# Shaping a minibinder against a thioesterase domain

The target is a thioesterase domain-containing protein from Alphaproteobacteria.

Target sequence: MDEVEDQIPDPPEGFVRSEGRGAYSGHNGPYFHRAIQGETTEQAFFALPRHANGLGLVHGGMLTSFLDGLMGAAVFRAARRPGVTIHLSVDFLHMGRVGEWVMGESHVTRLTREVAFVEGRAYVGRRDVVRGSGVFKLMHRRD

One side of its binding site is a loop carrying Glu19 and Arg21, beside the strand residues Val16, His33 and Gln43. On the other side, a helix presents Ala73, Phe76 and Arg77, with Arg80, Arg81, Pro82 and Arg141 in nearby loops.

The starting design is a 90-residue minibinder: GKPTKKEEKALKDLKILANQILAHLNVLIEPKLKGDTVTINVYIMEGGGSKKIIKKIRRRTSENIPKMKETLYKASGKRFKLKLKIIDFN

In silico complex, binder last:
């Protein structure tokens, strides 16, 4: 199968391409991130034809996976431990289109010893495309 | 002991520099002071298959040790030993 080269414009100001992510993220990316101090995590992707459904709109599954990754990163930053998704709720508010930078932000709303509650949204400019919430089980460090 | 106000600023300034140096790696960086040593704790958010990322962290940190030490000195007036600790959940 021939490799298709992605044509991606420069990311929004302050964003850099994320490296070292796993195979799923490598296949469905590339993803970009901006380091923020505090509990808010910011990421982005450029909507390519391979992210789209048959109508040229960003696939709901792509938006869902973007939110899941974004929320997982917020959990890691807040807890300093990885989390696994237990629950994910997503509202699809507006369409995303090929050729747009889809931005996202997320923050932990509650952190316990074992569980993190998270909120997030994805948007294009001022247009909210998706919003959601998640519950993550915190993993313990192995010795 | 707790870090002085100058030492806290030095750790904050070092954290900013380290985040710039390692920006592409999407890591969490947390410098800590103990005695005469500042340890740069670098947490890798993705587990498994992290050998490439660890190599990049070590290389970029090594390349920037003089700048990191100068950053700490400018803020604190003290010369610290610098140590890297990589935390991987693999």
């Amino acid at each position: 199968m021939d490799e298709v080269e992605d044509q991606i414009p420069d990311p929004p100001e302050g964003f850099v391409r994320s490296e070292g992510r796993g195979a799923y993220s490598g296949h469905n990316g590339p993803y970009f991130h901006r380091a923020i101090q505090g509990e808010t995590t910011e990421q982005a992707f450029f909507a390519l034809p391979r992210h789209a459904n048959g109508l040229g709109l960003v696939h709901g599954g792509m938006l869902t996976s973007f939110l899941d990754g974004l929320m997982g990163a917020a959990v890691f930053r807040a807890a300093r431990r990885p989390g696994v998704t237990i629950h994910l709720s997503v509202d699809f508010l507006h369409m995303g289109r090929v050729g747009e930078w889809v931005m996202g932000e997320s923050h932990v709303t509650r952190l316990t010893r074992e569980v993190a509650f998270v909120e997030g949204r994805a948007y294009v400019g001022r247009r909210d495309v998706v919003r959601g919430s998640g519950v993550f089980k915190l993993m313990h460090r192995r010795d | 002991g707790k870090p002085t106000k100058k030492e806290e600023k030095a750790l904050k300034d070092l954290k900013i520099l380290a985040n710039q140096i390692l920006a592409h790696l999407n890591v969490l960086i947390e410098p800590k002071l103990k005695g005469d040593t500042v340890t740069i704790n670098v947490y890798i958010m993705e587990g498994g298959g992290s050998k490439k990322i660890i190599k990049k962290i070590r290389r970029r940190t090594s390349e920037n040790i003089p700048k990191m030490k100068e950053t700490l000195y400018k803020a604190s007036g003290k010369r610290f030993k610098l140590k890297l600790k990589i935390i991987d959940f693999n």

All structures and binding effects described here are computed predictions, not experimental findings. Each variant edits the binder and is compared with the current lead, the best design so far.

## The target's Glu19 loop and Phe76 patch

The first edit is p.His24Arg. The binder's His24, a loop residue, touches target Val16 and Glu19 and shares a backbone hydrogen bond with the latter. Carrying this edit, the binder is predicted to bind much like the starting design, which remains the current lead. Arginine keeps the Glu19 interactions and loses Val16, apparently at little cost here.

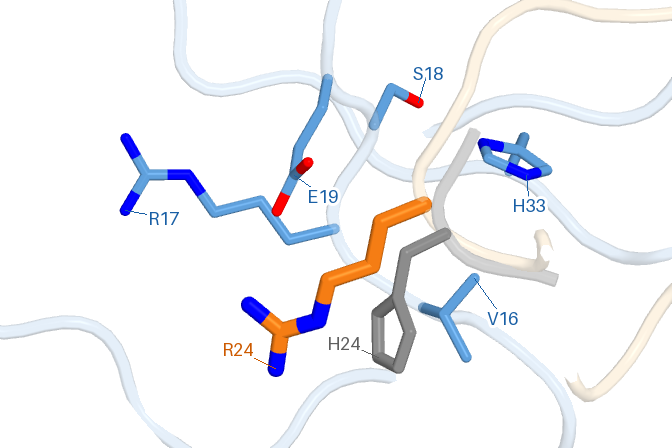
The p.His24Arg edit, with the old side chain gray, the new one orange, and target residues including Val16 and Glu19 blue. In every panel, a dashed line is a polar contact in that particular model; a bond that most other predictions lack is treated as absent in the text.

Next comes p.Asn26Tyr + p.Leu28Phe + p.Arg59Lys. The binder's loop residue Asn26 touches target His33, its strand residue Leu28 lies against target Arg77 and Arg80, and its second-helix Arg59 has no steady contact. Placed in the current lead, these edits shift predicted binding favorably, and all are carried forward. Tyr26 pairs its backbone with target Glu19, rests against target Arg21 and hydrogen-bonds to target Gln43. Phe28 adds target Phe76, and binder Glu46 gains a hydrogen bond to target Ser25. A better-anchored loop is a plausible reason, although no single edit can be credited.

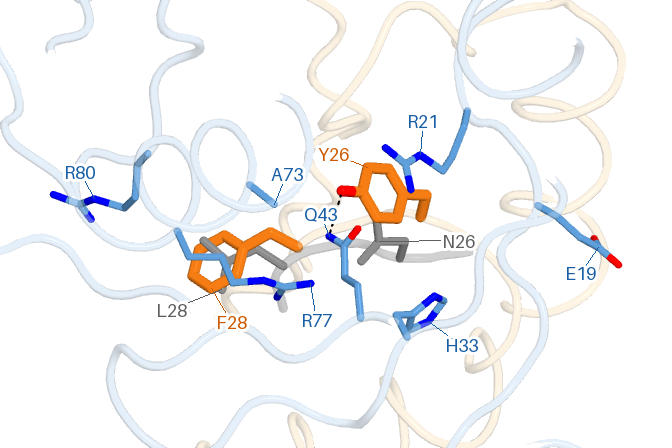
The p.Asn26Tyr + p.Leu28Phe edits with target Glu19, Arg21, Gln43, Arg77 and Arg80.

The edit p.Phe89Ile alters a loop residue near the binder's C terminus that nestles among target Phe76, Arg81, Pro82 and Arg141 and makes a backbone hydrogen bond to target Arg142. The variant's modelled grip loosens, and the edit is dropped. Isoleucine reaches only Phe76 and Pro82, suggesting that a broad aromatic ring spans this patch better than a smaller branched group.

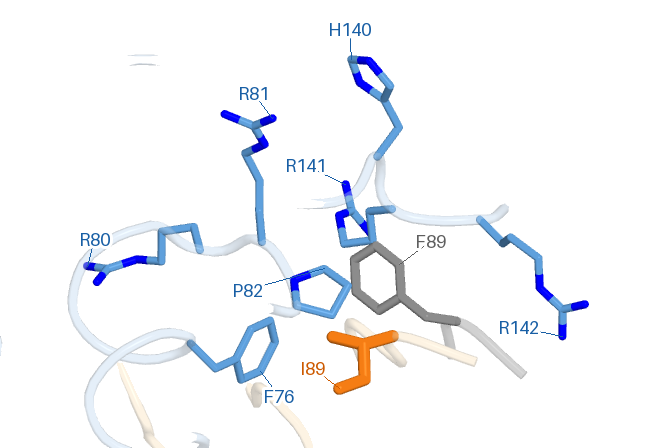
The p.Phe89Ile edit with target Phe76, Arg81, Pro82 and Arg141.

In p.His24Asp + p.Val27Phe + p.Ile53Asn, the original histidine contacts target Val16, Glu19 and the Arg17 backbone. The strand valine grazes target Arg77, and the second-helix isoleucine covers target Gly20. The predicted change in binding is a large decrease, so the current lead stands. No reliable bound arrangement emerges. Aspartate may repel target Glu19, but its effect cannot be separated from the others.

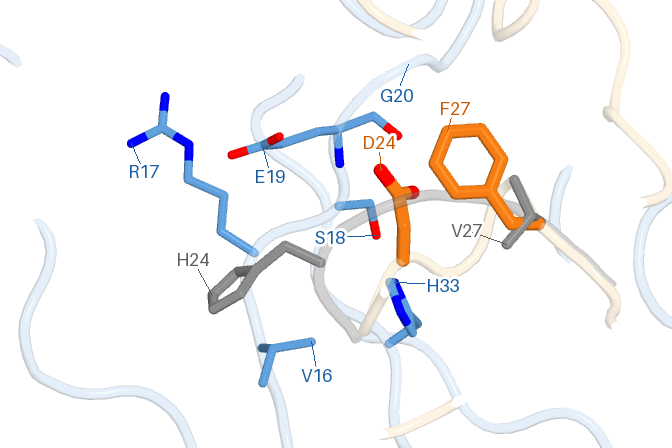
The p.His24Asp + p.Val27Phe edits, overlaid on the earlier pose, with target Val16, Arg17 and Glu19.

The edit p.Ala23His enlarges a binder loop residue whose backbone hydrogen-bonds to target His33. With it, the binder is expected to bind about as well as the current lead, and it is not adopted. Histidine keeps that bond and reaches target Val16, while binder His24 loses its bond to target Arg17. Gains and losses may cancel.

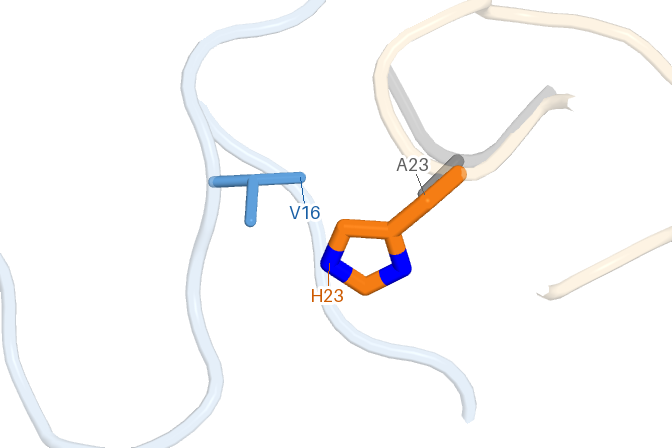
The p.Ala23His edit beside target Val16.

The edit p.Tyr26Pro replaces the binder tyrosine that engages target Glu19, Arg21 and Gln43. Introduced into the current lead, it shifts predicted binding very unfavorably and is rejected. The complex cannot be modelled with confidence. Proline lacks both a backbone amide hydrogen and the phenolic ring, so it probably cannot reproduce tyrosine's interactions.

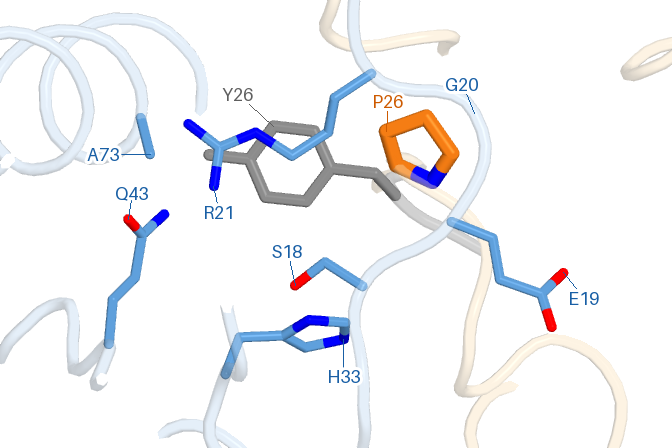
The p.Tyr26Pro edit with target Glu19, Arg21 and Gln43.

In another binder loop, p.Glu46Ser changes a residue that forms a salt bridge with target Arg21 and a hydrogen bond with target Ser25. This variant's computed grip loosens greatly, and glutamate stays. The binder's placement becomes uncertain, likely because serine has neither the charge nor the reach to hold the arginine.

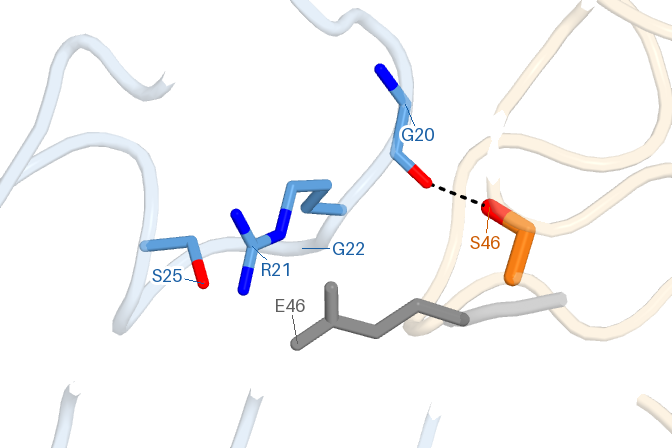
The p.Glu46Ser edit with target Arg21, Gly22 and Ser25.

The variant p.Gly49Asn + p.Arg58Glu + p.Phe89Pro changes a loop glycine and a helical arginine, neither in steady contact, along with the ring on the target's Phe76 patch. The predicted effect is a decrease in binding, and none of the edits is kept. Binder Asn49 and Glu58 remain out of contact, while Pro89 retains only target Phe76 and Pro82. This echoes the isoleucine result, though the other edits may contribute.

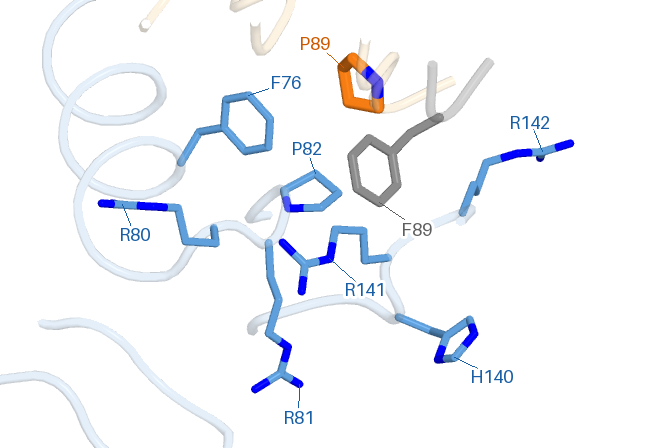
The p.Phe89Pro edit with target Phe76, Arg81, Pro82 and Arg141.

The edit p.His24Ser shortens the binder side chain that meets target Val16, Arg17 and Glu19. Carrying it, the binder is predicted to bind far worse than the current lead, so histidine stays. No dependable complex results. Serine could in principle make the same backbone bond, which suggests that side-chain bulk matters here too.

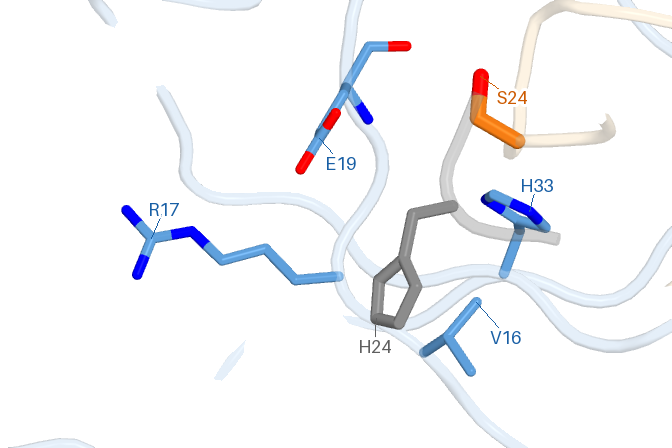
The p.His24Ser edit, overlaid on the earlier pose, with target Val16, Arg17 and Glu19.

## The binder's first helix and flanking loops

The edit p.Asn19Gln lengthens a first-helix residue that has no steady target contact. In the current lead, it moves computed binding favorably and is carried forward. Gln19 brushes target Ala35, Ile36 and Gln37. The extra methylene probably brings the amide within reach of that loop, although such light contact is only a tentative explanation.

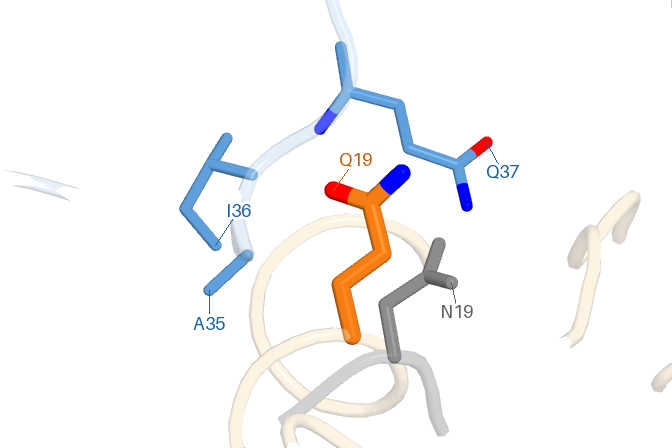
The p.Asn19Gln edit with target Ala35, Ile36 and Gln37.

In this new background, p.His24Arg again replaces the histidine touching target Val16 and Glu19. The variant's predicted grip loosens, and the edit is discarded. Arginine again gives up Val16, and this time binder Tyr26 also loses its backbone bond to target Glu19 while gaining contact with target Ile36 and Ala73. That rearrangement may explain why a previously neutral edit now has a cost.

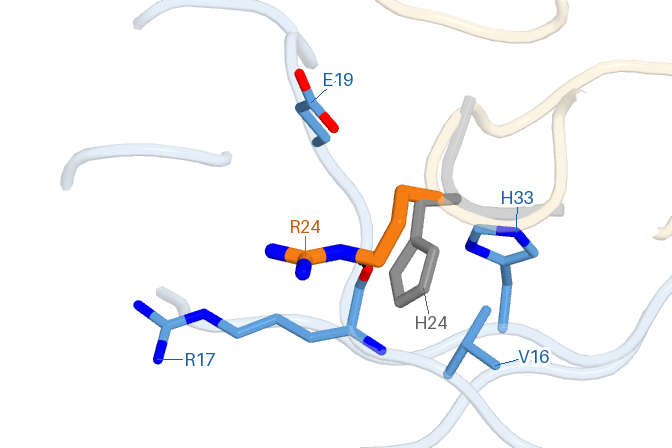
The p.His24Arg edit with target Val16, Arg17, Glu19 and His33.

Near the binder's N terminus, p.Pro3Leu changes a loop residue with no lasting target contact. The computed result is a large decrease in binding, and proline is retained. The bound position is unresolved, and the contacts do not explain why.

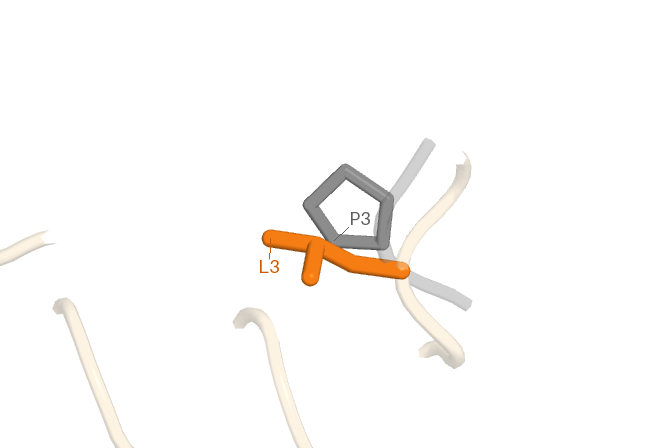
The p.Pro3Leu edit, with no target residue close enough to draw.

## The binder's strands and neighboring loops

The edit p.Phe28Glu swaps a ring lying against target Arg77 and Arg80 for an acidic side chain. So edited, the binder is predicted to bind better, and it becomes the current lead. Glu28 still touches these arginines and now forms salt bridges with them. Charge pairing apparently outweighs any repulsion from binder Lys15, which now sits near target Arg80.

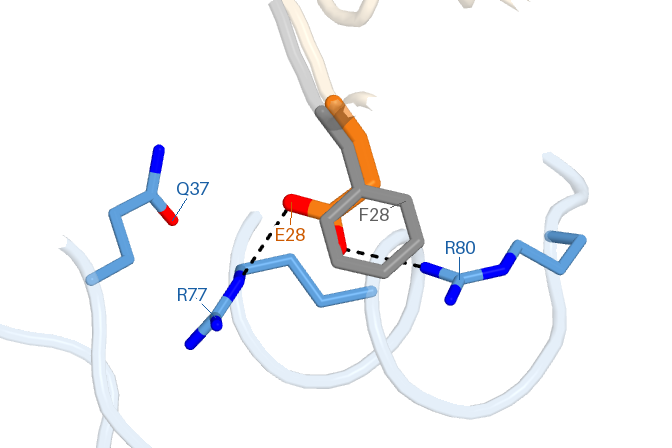
The p.Phe28Glu edit with target Gln37, Arg77 and Arg80.

Next is p.Ala23Phe + p.Ile44Ala + p.Lys56Ile. In the binder, Ala23 bonds through its backbone to target His33, second-strand Ile44 skims target Phe76, and second-helix Lys56 forms a salt bridge with target Glu19. Together the edits shift modelled binding very unfavorably and are set aside. No trustworthy pose is found. Removing the salt bridge, crowding the loop or destabilizing the strand could each be responsible.

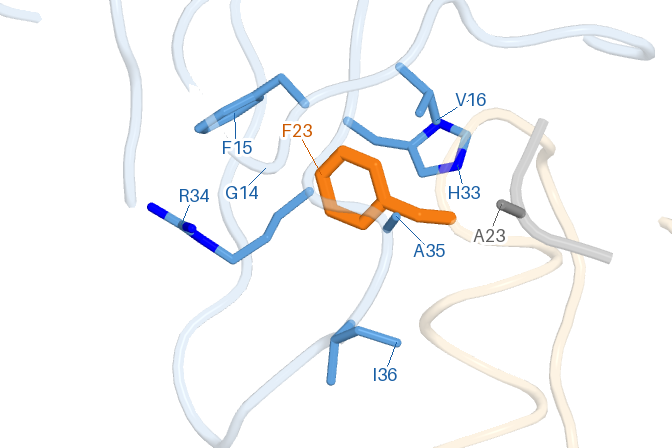
The p.Ala23Phe edit, overlaid on the earlier pose, with target Val16, His33 and Ala35.

In p.Leu25Glu + p.Tyr43Phe + p.Glu46Asp, the original loop leucine touches target Glu19, the strand tyrosine touches target Phe76 and Arg80, and the glutamate holds target Arg21 and Ser25. The variant's expected grip loosens sharply, leaving the current lead unchanged. Its contacts cannot be assigned reliably. A new acid near target Glu19 and a shorter one facing target Arg21 are both suspects, but neither is tested alone.

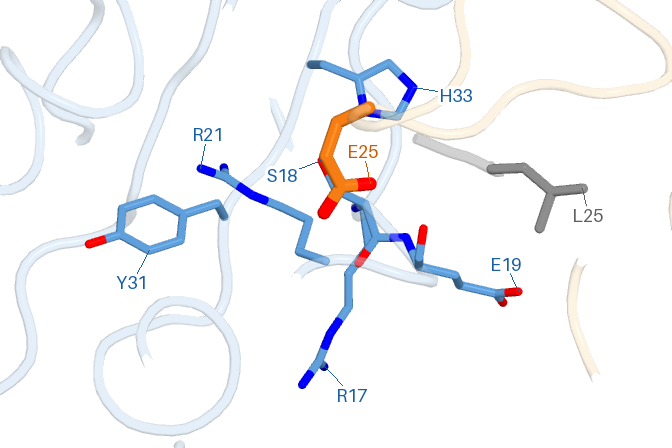
The p.Leu25Glu edit, overlaid on the earlier pose, with target Glu19, Arg21 and His33.

The edit p.Glu28Gln puts an amide in place of the binder carboxylate paired with target Arg77 and Arg80. The predicted change is a steep decrease in binding, so glutamate remains. No convincing complex forms. Glutamine is nearly the same size, which points to charge as the cause. Leucine and phenylalanine, though also neutral, may offer nonpolar packing that glutamine cannot.

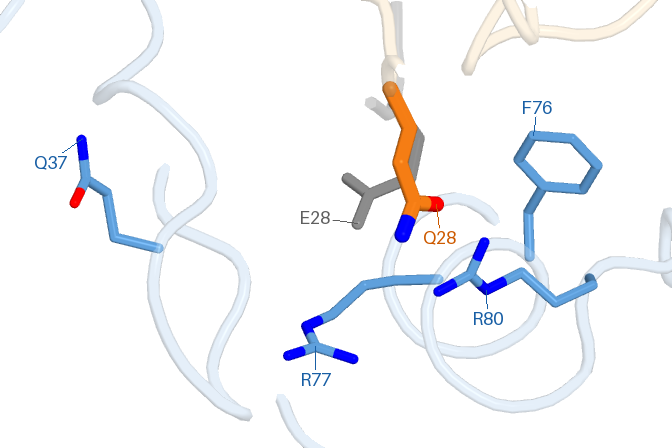
The p.Glu28Gln edit with target Phe76, Arg77 and Arg80.

On the binder's second strand, p.Tyr43Gln replaces a ring resting against target Phe76 and Arg80. Carrying it, the binder is predicted to bind far worse, and tyrosine is kept. Glutamine touches only Phe76, and binder Phe89 loses contact with target Arg81. The ring may therefore support neighboring contacts as well as its own.

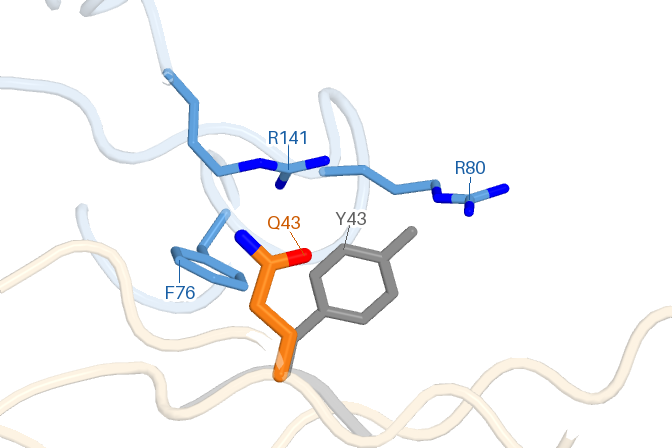
The p.Tyr43Gln edit with target Phe76, Arg80 and Arg141.

The variant p.Thr4Ser + p.His24Lys + p.Phe89Gln alters a loop threonine without steady contact, the histidine beside target Val16, Arg17 and Glu19, and the ring among target Phe76, Arg81, Pro82 and Arg141. Placed in the current lead, these edits turn predicted binding sharply for the worse and are not retained. The binding geometry is uncertain. Earlier single edits implicate positions 24 and 89, but their shares here are unknown.

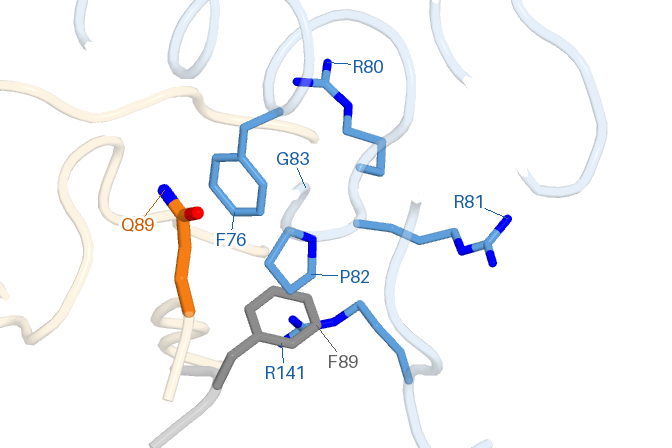
The p.Phe89Gln edit with target Phe76, Arg81, Pro82 and Arg141.

## The interface as a whole

The best design overall carries p.Asn19Gln + p.Asn26Tyr + p.Leu28Glu + p.Arg59Lys. It is predicted to bind far better than the start, through a confidently modelled interface.

Final sequence: GKPTKKEEKALKDLKILAQQILAHLYVEIEPKLKGDTVTINVYIMEGGGSKKIIKKIRKRTSENIPKMKETLYKASGKRFKLKLKIIDFN

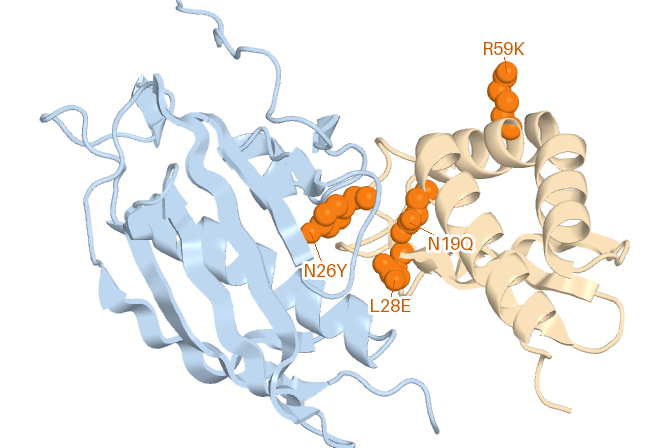
The final complex, with the target pale blue, the binder pale orange and side chains that differ from the start as orange spheres.

The predictions favor a binder that meets this target's arginines with acids: Glu28 against target Arg77 and Arg80, and Glu46 against target Arg21. Binder Glu30 and Lys56 add salt bridges to target Arg80 and Glu19 respectively, though neither is tested alone. Around target Phe76, the predictions favor aromatic rings at binder positions 43 and 89. Along the target's Glu19 loop, they favor binder His24 and Tyr26, which combine backbone hydrogen bonds with side-chain packing, while binder Gln19 reaches target Ile36.

In the binder, the predictions argue against neutral polar replacements for Glu28 or Glu46, smaller nonaromatic residues at 43 or 89, a short side chain at 24 and proline at 26. They also favor keeping Pro3, even though it makes no steady contact with the target.